# Mutating a nanobody against a DUF2958 domain-containing protein

Target, a DUF2958 domain-containing protein: METLTAPHPTIAHLFDADEWSQLLMNGRIANRVHTDPVPVVKPFTPHADWVWLVAEIHPEDGDTAMGLIDNGQGFPVKGYFRLSDITDPSKPPVYKDLNFHLRPKRPLSEHYADAVKAGAITI

Starting nanobody, numbered sequentially rather than by an antibody scheme: QLQLVESGGGLVQAGGSLRLSCTASGSTTSMGWFRQGPGKEREFVASIDVSDGSRYYVDSVKGRFTISRDNAKNTLYLQMNSLKSEDTAVYYCAAKDRYNINRFTHWGKGTRVTVSS

Predicted complex (target, then binder):
């Protein structure tokens, strides 16, 4: 099985090399066992109020992500989303929170519980 | 009640420069600029995280606009250089607070920028 070494150019601005490798590893491990990974990157859209926490990327396609989704409407969701979909050129530009790596490392389940209570991602 | 008051808008020739200012009456966690051109939806221009100075820009203004903040004066700036007619818009100051760190919930009344060709 070939390892994806770089993200597709349209999503590349969301990941540095270490983050990309970690997310693929998280996805690989999740294929074999139940896991609760620490989110690695936080994409967001300032105008459209969307925030994501990305905890896994499926190694098979380098595009299917798992994490938290918050569209600003009070009901954050844990689930899957396509990186190519959220970065679609017809949609508002998606940015990377440049300081997310400095935040405390906590499992996705803890962030999800906090988000449900608050009605929004709180990191 | 957080108040945001913009200033610095006006009429300028293409290729010229303007500096927008926005003074906040209280504490913010992030501040930014949005703009709304004629017949268009409001769009993000730039923002700055107050605590660490991280800056974000929409691609169309990178290299031409610079966001900055004077912490002592609680004042946000947007330096706009190499202005183009498509930069014509009402520019709005916006802010986030500690109660919702991921959404801009505070807005100024706007300042008009008109770029003539």
């Amino acid at each position: 099985m070939e390892t994806l070494t770089a993200p597709h150019p349209t999503i590349a601005h969301l990941f540095d090399a270490d983050e990309w490798s970690q997310l693929l590893m998280n996805g690989r491990i999740a294929n074999r066992v139940h896991t609760d990974p620490v989110p690695v990157v936080k994409p967001f859209t300032p105008h459209a109020d969307w925030v994501w926490l990305v905890a896994e990327i499926h190694p098979e396609d380098g595009d299917t992500a798992m994490g938290l989704i918050d569209n600003g409407q009070g009901f954050p969701v844990k689930g899957y989303f396509r990186l190519s979909d959220i970065t679609d050129p017809s949609k508002p530009p998606v940015y990377k929170d440049l300081n997310f790596h400095l935040r405390p490392k906590r499992p996705l389940s803890e962030h999800y519980a906090d988000a449900v209570k608050a009605g929004a991602i709180t990191i | 009640q957080l108040q945001l008051v913009e200033s610095g808008g006006g009429l300028v020739q293409a290729g010229g420069s303007l500096r927008l200012s926005c003074t906040a009456s209280g504490s913010t966690t992030s501040m930014g600029w949005f703009r709304q051109g004629p017949g268009k939806e409001r769009e993000f221009v730039a923002s700055i995280d107050v605590s660490d100075g991280s800056r974000y820009y929409v691609d169309s203004v990178k290299g031409r606009f610079t966001i900055s903040r004077d912490n002592a004066k609680n004042t946000l700036y947007l330096q706009m250089n190499s202005l183009k007619s498509e930069d014509t818009a009402v520019y709005y100051c916006a802010a986030k607070d500690r109660y919702n760190i991921n959404r801009f919930t505070h807005w100024g009344k706007g300042t008009r920028v008109t770029v003539s060709s």

All structures and effects on binding described here are computed predictions, not laboratory measurements.

## 1. Arg103Lys

Q: Arg103, in the binder's CDR3 loop, rests against target Asp49 and Gly72 and hydrogen-bonds to the Gly72 backbone. Is predicted binding lost with Arg103Lys?

A: Yes, predicted binding declines, and the variant has no reliable placement on the target. Lysine keeps the positive charge, so arginine's broad, hydrogen-bonding guanidinium group probably matters too.

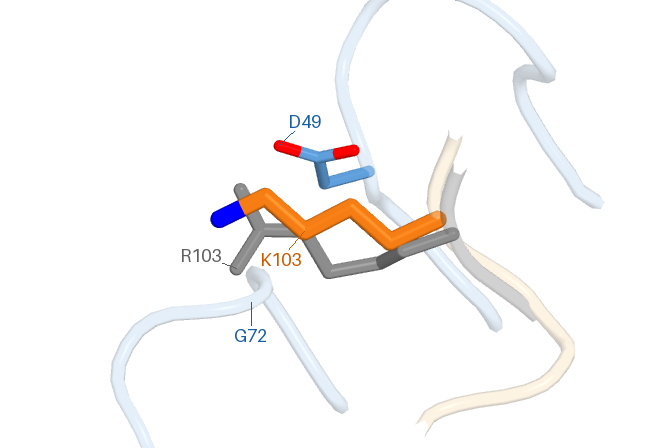
Arg103Lys beside target Asp49 and Gly72, with the old side chain gray, the new one orange and target residues blue. Dashes in these pictures mark polar contacts in a single prediction; the text follows the consensus of the predictions, so the two can differ.

## 2. Asn102Gln

Q: Binder Asn102, also in CDR3, touches target Val51 and hydrogen-bonds to target Lys42 and the Ile121 backbone. In what direction, if any, would Asn102Gln move binding?

A: Downward, in the prediction, with no trustworthy new contacts. Glutamine's extra carbon may carry the amide past its partners.

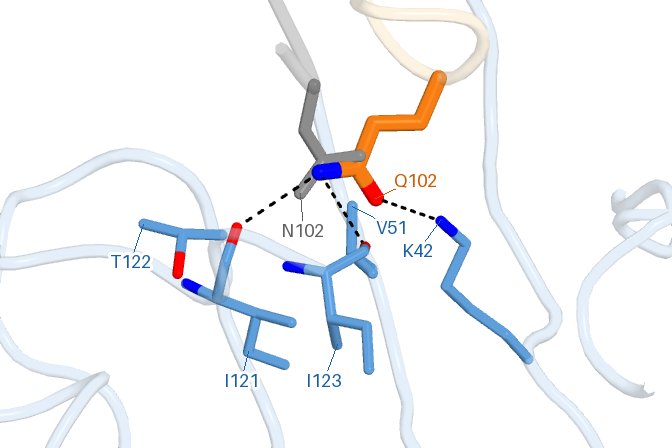
Asn102Gln among target Lys42, Val51 and Ile121 to Ile123.

## 3. Ser54Asn and Arg103Gly

Q: Ser54, in the binder's CDR2, hydrogen-bonds to target Asn99, while binder Arg103 meets target Asp49 and Gly72. Would Ser54Asn with Arg103Gly be considered affinity-maturing?

A: No, the pair erodes predicted affinity and leaves the docking uncertain. Losing arginine's contacts is a plausible cause, but neither mutation is tested alone.

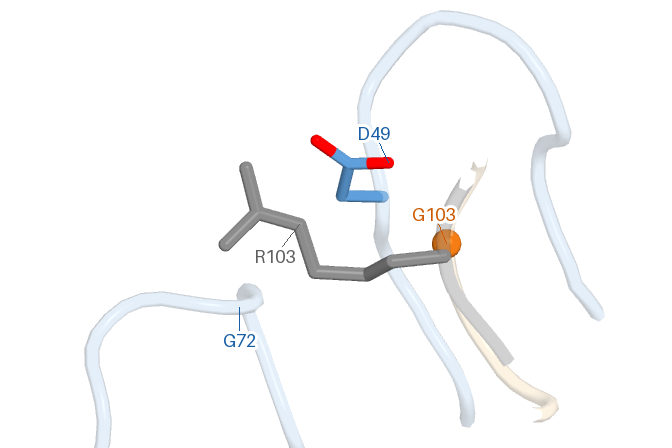
Arg103Gly laid onto the earlier pose, near target Asp49 and Gly72.

## 4. Asp49Ser and Tyr56Arg

Q: At opposite ends of CDR2, binder Asp49 grazes target Asn99, and binder Tyr56 lies against target Phe44 and Leu98, hydrogen-bonding to the latter's backbone. Is binding lost with Asp49Ser and Tyr56Arg?

A: Yes, modelled binding declines, and no dependable complex emerges. Arginine may suit that hydrophobic patch poorly, though Asp49Ser could contribute.

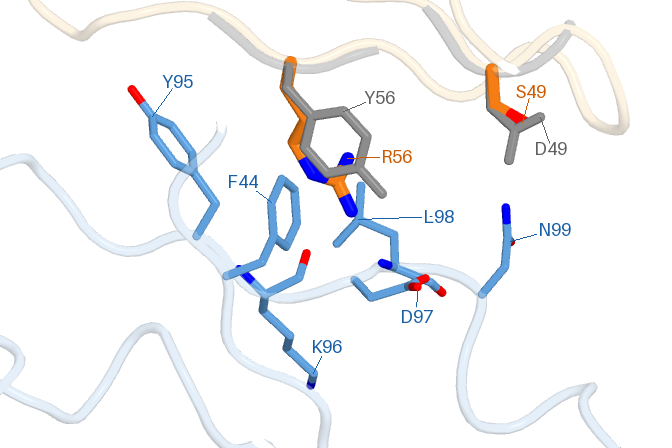
Tyr56Arg and Asp49Ser laid onto the earlier pose, near target Phe44 and Tyr95 to Asn99.

## 5. Asp49Thr and Ile101Thr

Q: Binder Asp49 brushes target Asn99, and Ile101 in CDR3 leans on target Ile123. Which way, if any, would Asp49Thr with Ile101Thr move binding?

A: Predicted binding moves downward, and the new contacts are uncertain. A smaller, more polar residue at 101 may weaken a hydrophobic contact, but the two effects cannot be separated.

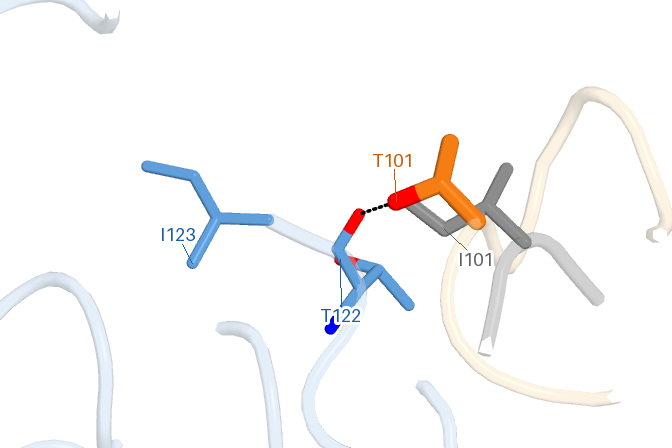
Ile101Thr beside target Thr122 and Ile123.

## 6. Ile101Pro

Q: This variant changes only binder Ile101, the partner of target Ile123. Would Ile101Pro count as an affinity-maturing change?

A: No, it erodes computed affinity, and the binder cannot be placed with confidence. Proline has less reach and restricts the backbone, so it may both lose the contact and distort CDR3.

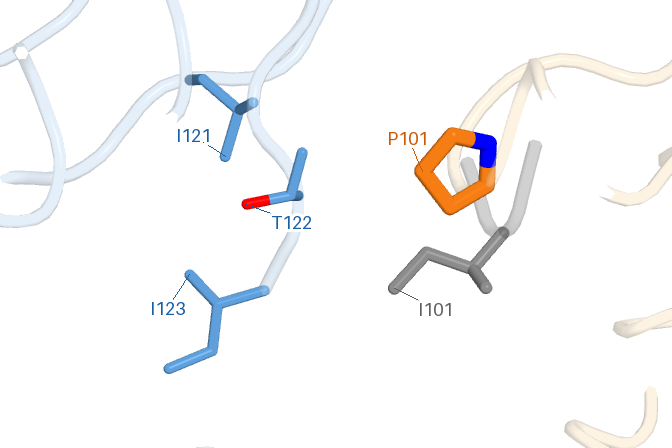
Ile101Pro beside target Ile121, Thr122 and Ile123.

## 7. Ser54Ala

Q: The starting design is still the running best, and its Ser54 hydrogen-bonds to target Asn99. Is binding lost with Ser54Ala?

A: No, predicted binding improves, and this variant becomes the running best. Ala54 gives up the hydrogen bond and settles against target Leu98. A small nonpolar contact may be worth more here than a hydrogen bond that competes with water.

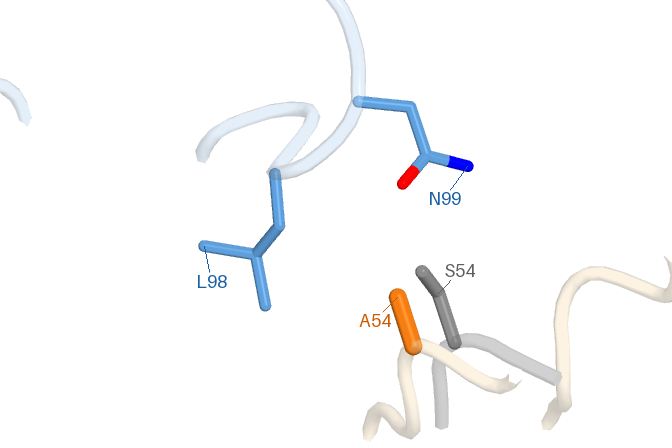
Ser54Ala beside target Leu98 and Asn99.

## 8. Phe104Thr

Q: Binder Phe104, in CDR3, makes only glancing contact with target Pro46. In what direction, if any, would Phe104Thr move binding?

A: Sharply downward in the prediction, with no credible docking. So light a contact hardly explains the loss. The ring may instead support the binder's own loop.

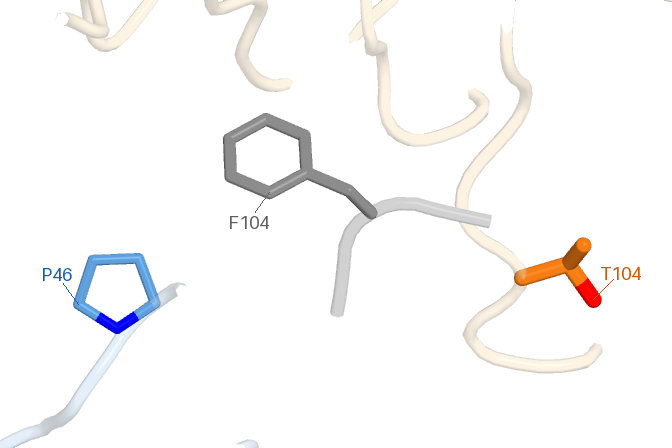
Phe104Thr laid onto the earlier pose, near target Pro46.

## 9. Tyr56Ser and Arg103Gly

Q: In the running best, Tyr56 touches target Phe44, Tyr95 and Leu98, keeping its backbone hydrogen bond. Binder Arg103 touches target Asp49, hydrogen-bonds to its backbone and forms a salt bridge with target Asp70. Would Tyr56Ser with Arg103Gly mature affinity?

A: No, predicted affinity erodes severely, and the binding geometry is unresolved. Removing two large side chains probably strips two anchors, though each one's share is unknown.

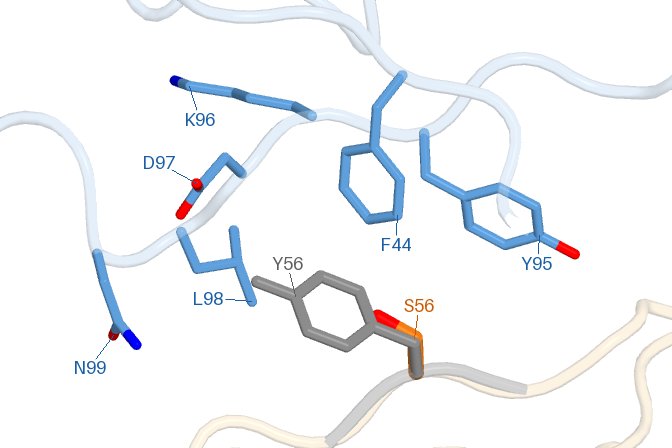
Tyr56Ser laid onto the earlier pose, near target Phe44 and Tyr95 to Asn99.

## 10. Asp52Gly and Arg98Ala

Q: Binder Asp52, in CDR2, touches and hydrogen-bonds to target Asn99, while Arg98 in CDR3 has no lasting target contact. Is binding lost with Asp52Gly and Arg98Ala?

A: No, a gain is predicted, and both join Ser54Ala in the running best. Neither new residue steadily touches the target, so contacts do not explain it. Either mutation might help its loop adopt a more suitable shape.

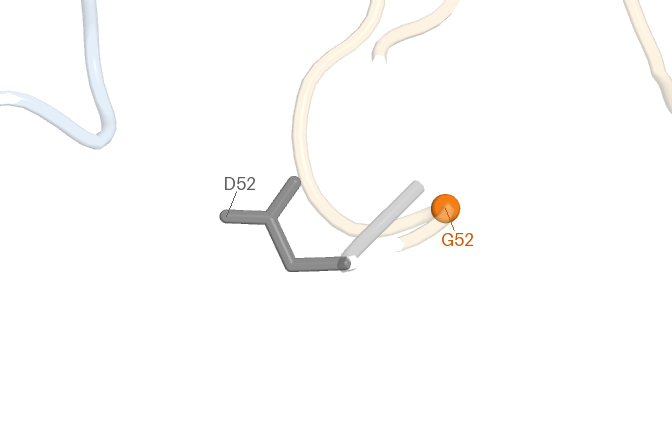
Asp52Gly, with the earlier binder laid onto the variant's pose and no target residue close enough to draw.

## 11. Asn102His

Q: Binder Asn102 now touches target Val51 and hydrogen-bonds to target Lys42 and the backbones of Ile121 and Ile123. Which way, if any, would Asn102His move binding?

A: Modelled binding moves downward. His102 sits against target Val51 and Ile121 and keeps the Ile121 hydrogen bond, but loses those to Lys42 and Ile123. The ring apparently cannot reproduce the amide's donor and acceptor geometry.

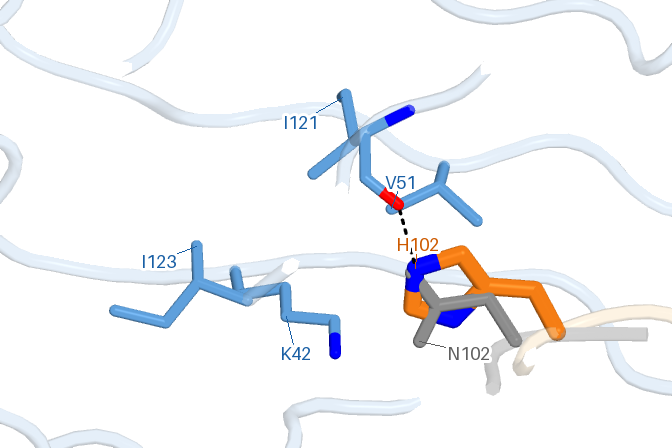
Asn102His among target Lys42, Val51, Ile121 and Ile123.

## 12. Tyr99Asp

Q: Binder Tyr99, in CDR3, has no consistent target partner. Would Tyr99Asp be considered affinity-maturing?

A: No, predicted affinity stays about flat, and the mutation is not kept. Asp99 finds no steady partner either, suggesting a tolerant position. Elsewhere, target Asp97 gains contact with binder Tyr56 and is no longer near the like charge of binder Asp49, without evident net benefit.

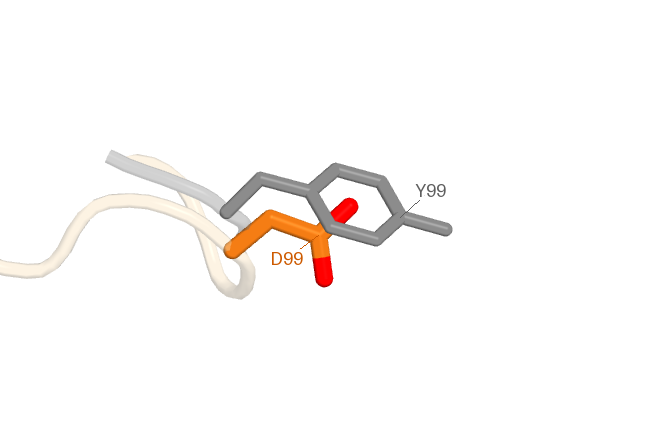
Tyr99Asp, with no target residue close enough to draw.

## 13. Asn102Tyr

Q: Binder Asn102 links target Lys42 to the backbone of the target's C-terminal end. In what direction, if any, would Asn102Tyr move binding?

A: Steeply downward, as computed, and without a reliable bound arrangement. Tyrosine is probably too bulky for a site where glutamine and histidine already fall short.

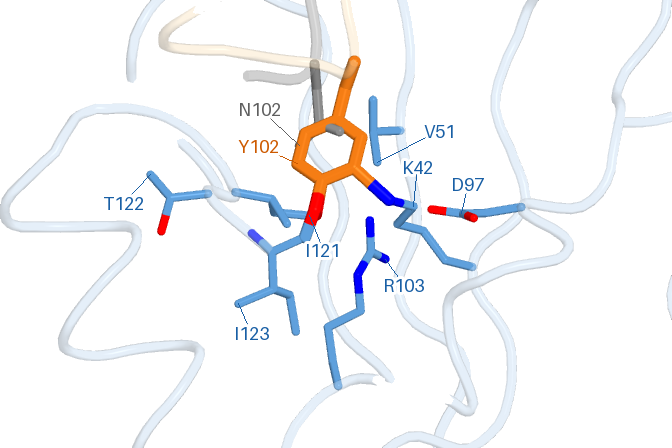
Asn102Tyr with target Lys42, Val51, Asp97, Arg103 and Ile121 to Ile123.

## 14. Arg103Leu

Q: Binder Arg103 now lies against target Asp49 and forms a salt bridge with it. Would Arg103Leu mature affinity?

A: No, it greatly erodes predicted affinity, leaving the new contacts in doubt. Leucine offers neither charge nor side-chain hydrogen bonds. Together with the lysine result, this suggests a need for both arginine's charge and its shape.

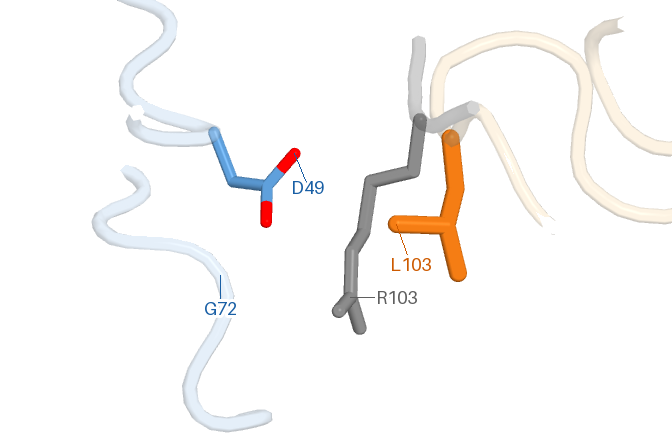
Arg103Leu laid onto the earlier pose, near target Asp49 and Gly72.

## 15. Tyr56Asp

Q: Binder Tyr56 covers target Phe44, Tyr95 and Leu98 and hydrogen-bonds to the Leu98 backbone. Is binding lost with Tyr56Asp?

A: Yes, predicted binding falls heavily, and no convincing complex appears. This single mutation isolates position 56, where a short, charged side chain is likely a poor substitute for a ring on a hydrophobic surface.

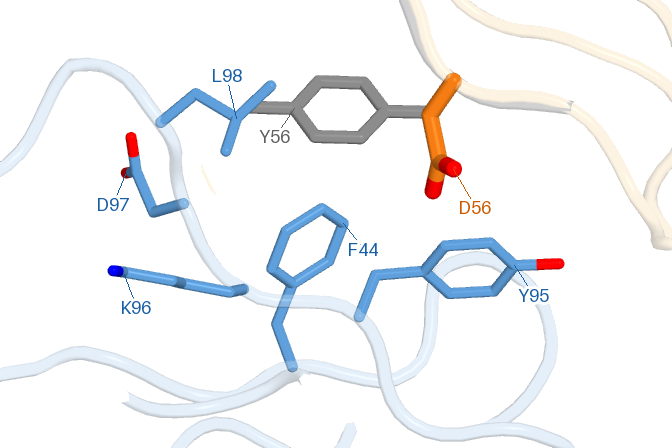
Tyr56Asp laid onto the earlier pose, near target Phe44 and Tyr95 to Leu98.

## 16. Asp97Thr

Q: The binder's Asp97, in CDR3, makes no persistent contact with the target. Is binding lost with Asp97Thr?

A: No, predicted binding rises, and the mutation enters the running best. Thr97 also lacks a steady target contact, but binder Ser51 gains a backbone hydrogen bond with target Asn99. The benefit seems indirect, perhaps a shift in how the loops sit.

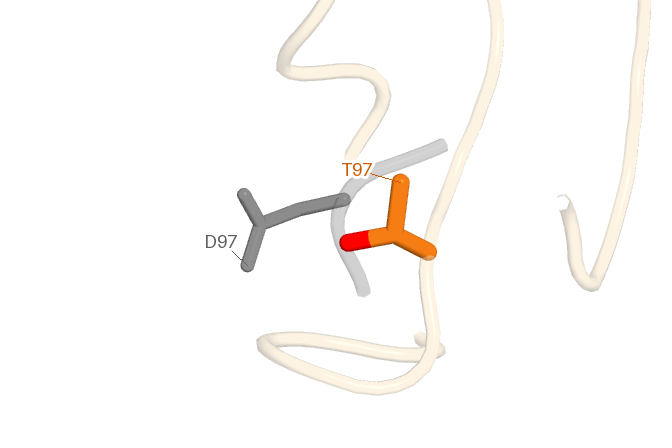
Asp97Thr, with no target residue close enough to draw.

## What this target wants from a binder

The overall best carries Asp52Gly, Ser54Ala, Asp97Thr and Arg98Ala, and is predicted to bind far better than the start, with a confidently modelled interface.

Final sequence: QLQLVESGGGLVQAGGSLRLSCTASGSTTSMGWFRQGPGKEREFVASIDVSGGARYYVDSVKGRFTISRDNAKNTLYLQMNSLKSEDTAVYYCAAKTAYNINRFTHWGKGTRVTVSS

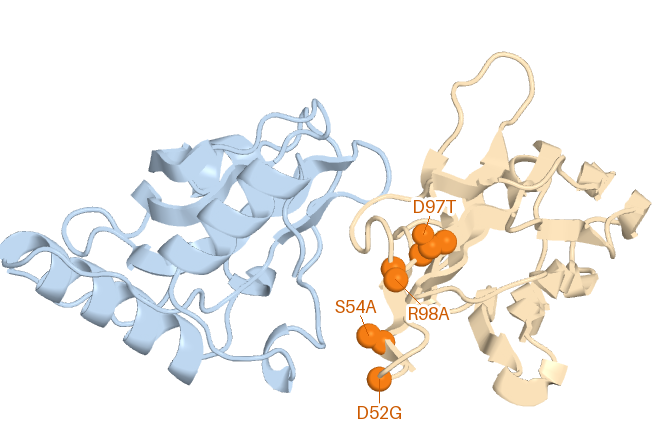
The final complex, with the target pale blue, the binder pale orange and side chains that differ from the start as orange spheres.

The predictions favor three binder anchors: tyrosine at 56 against target Phe44, Tyr95 and Leu98; asparagine's compact amide at 102 between target Lys42 and the C-terminal backbone; and arginine at 103 beside target Asp49 and Gly72. They also favor keeping the hydrophobic binder residues Ile101 and Phe104. Binder Phe34 and Phe44 both contact target Pro46, though no variant tests them.

The predicted gains lie around these anchors, with alanine at 54, threonine at 97, and glycine at 52 paired with alanine at 98. The changes to avoid, by these predictions, are enlarging residue 102, replacing arginine at 103 even with lysine, putting proline at 101, and trading the rings at 56 or 104 for small polar side chains.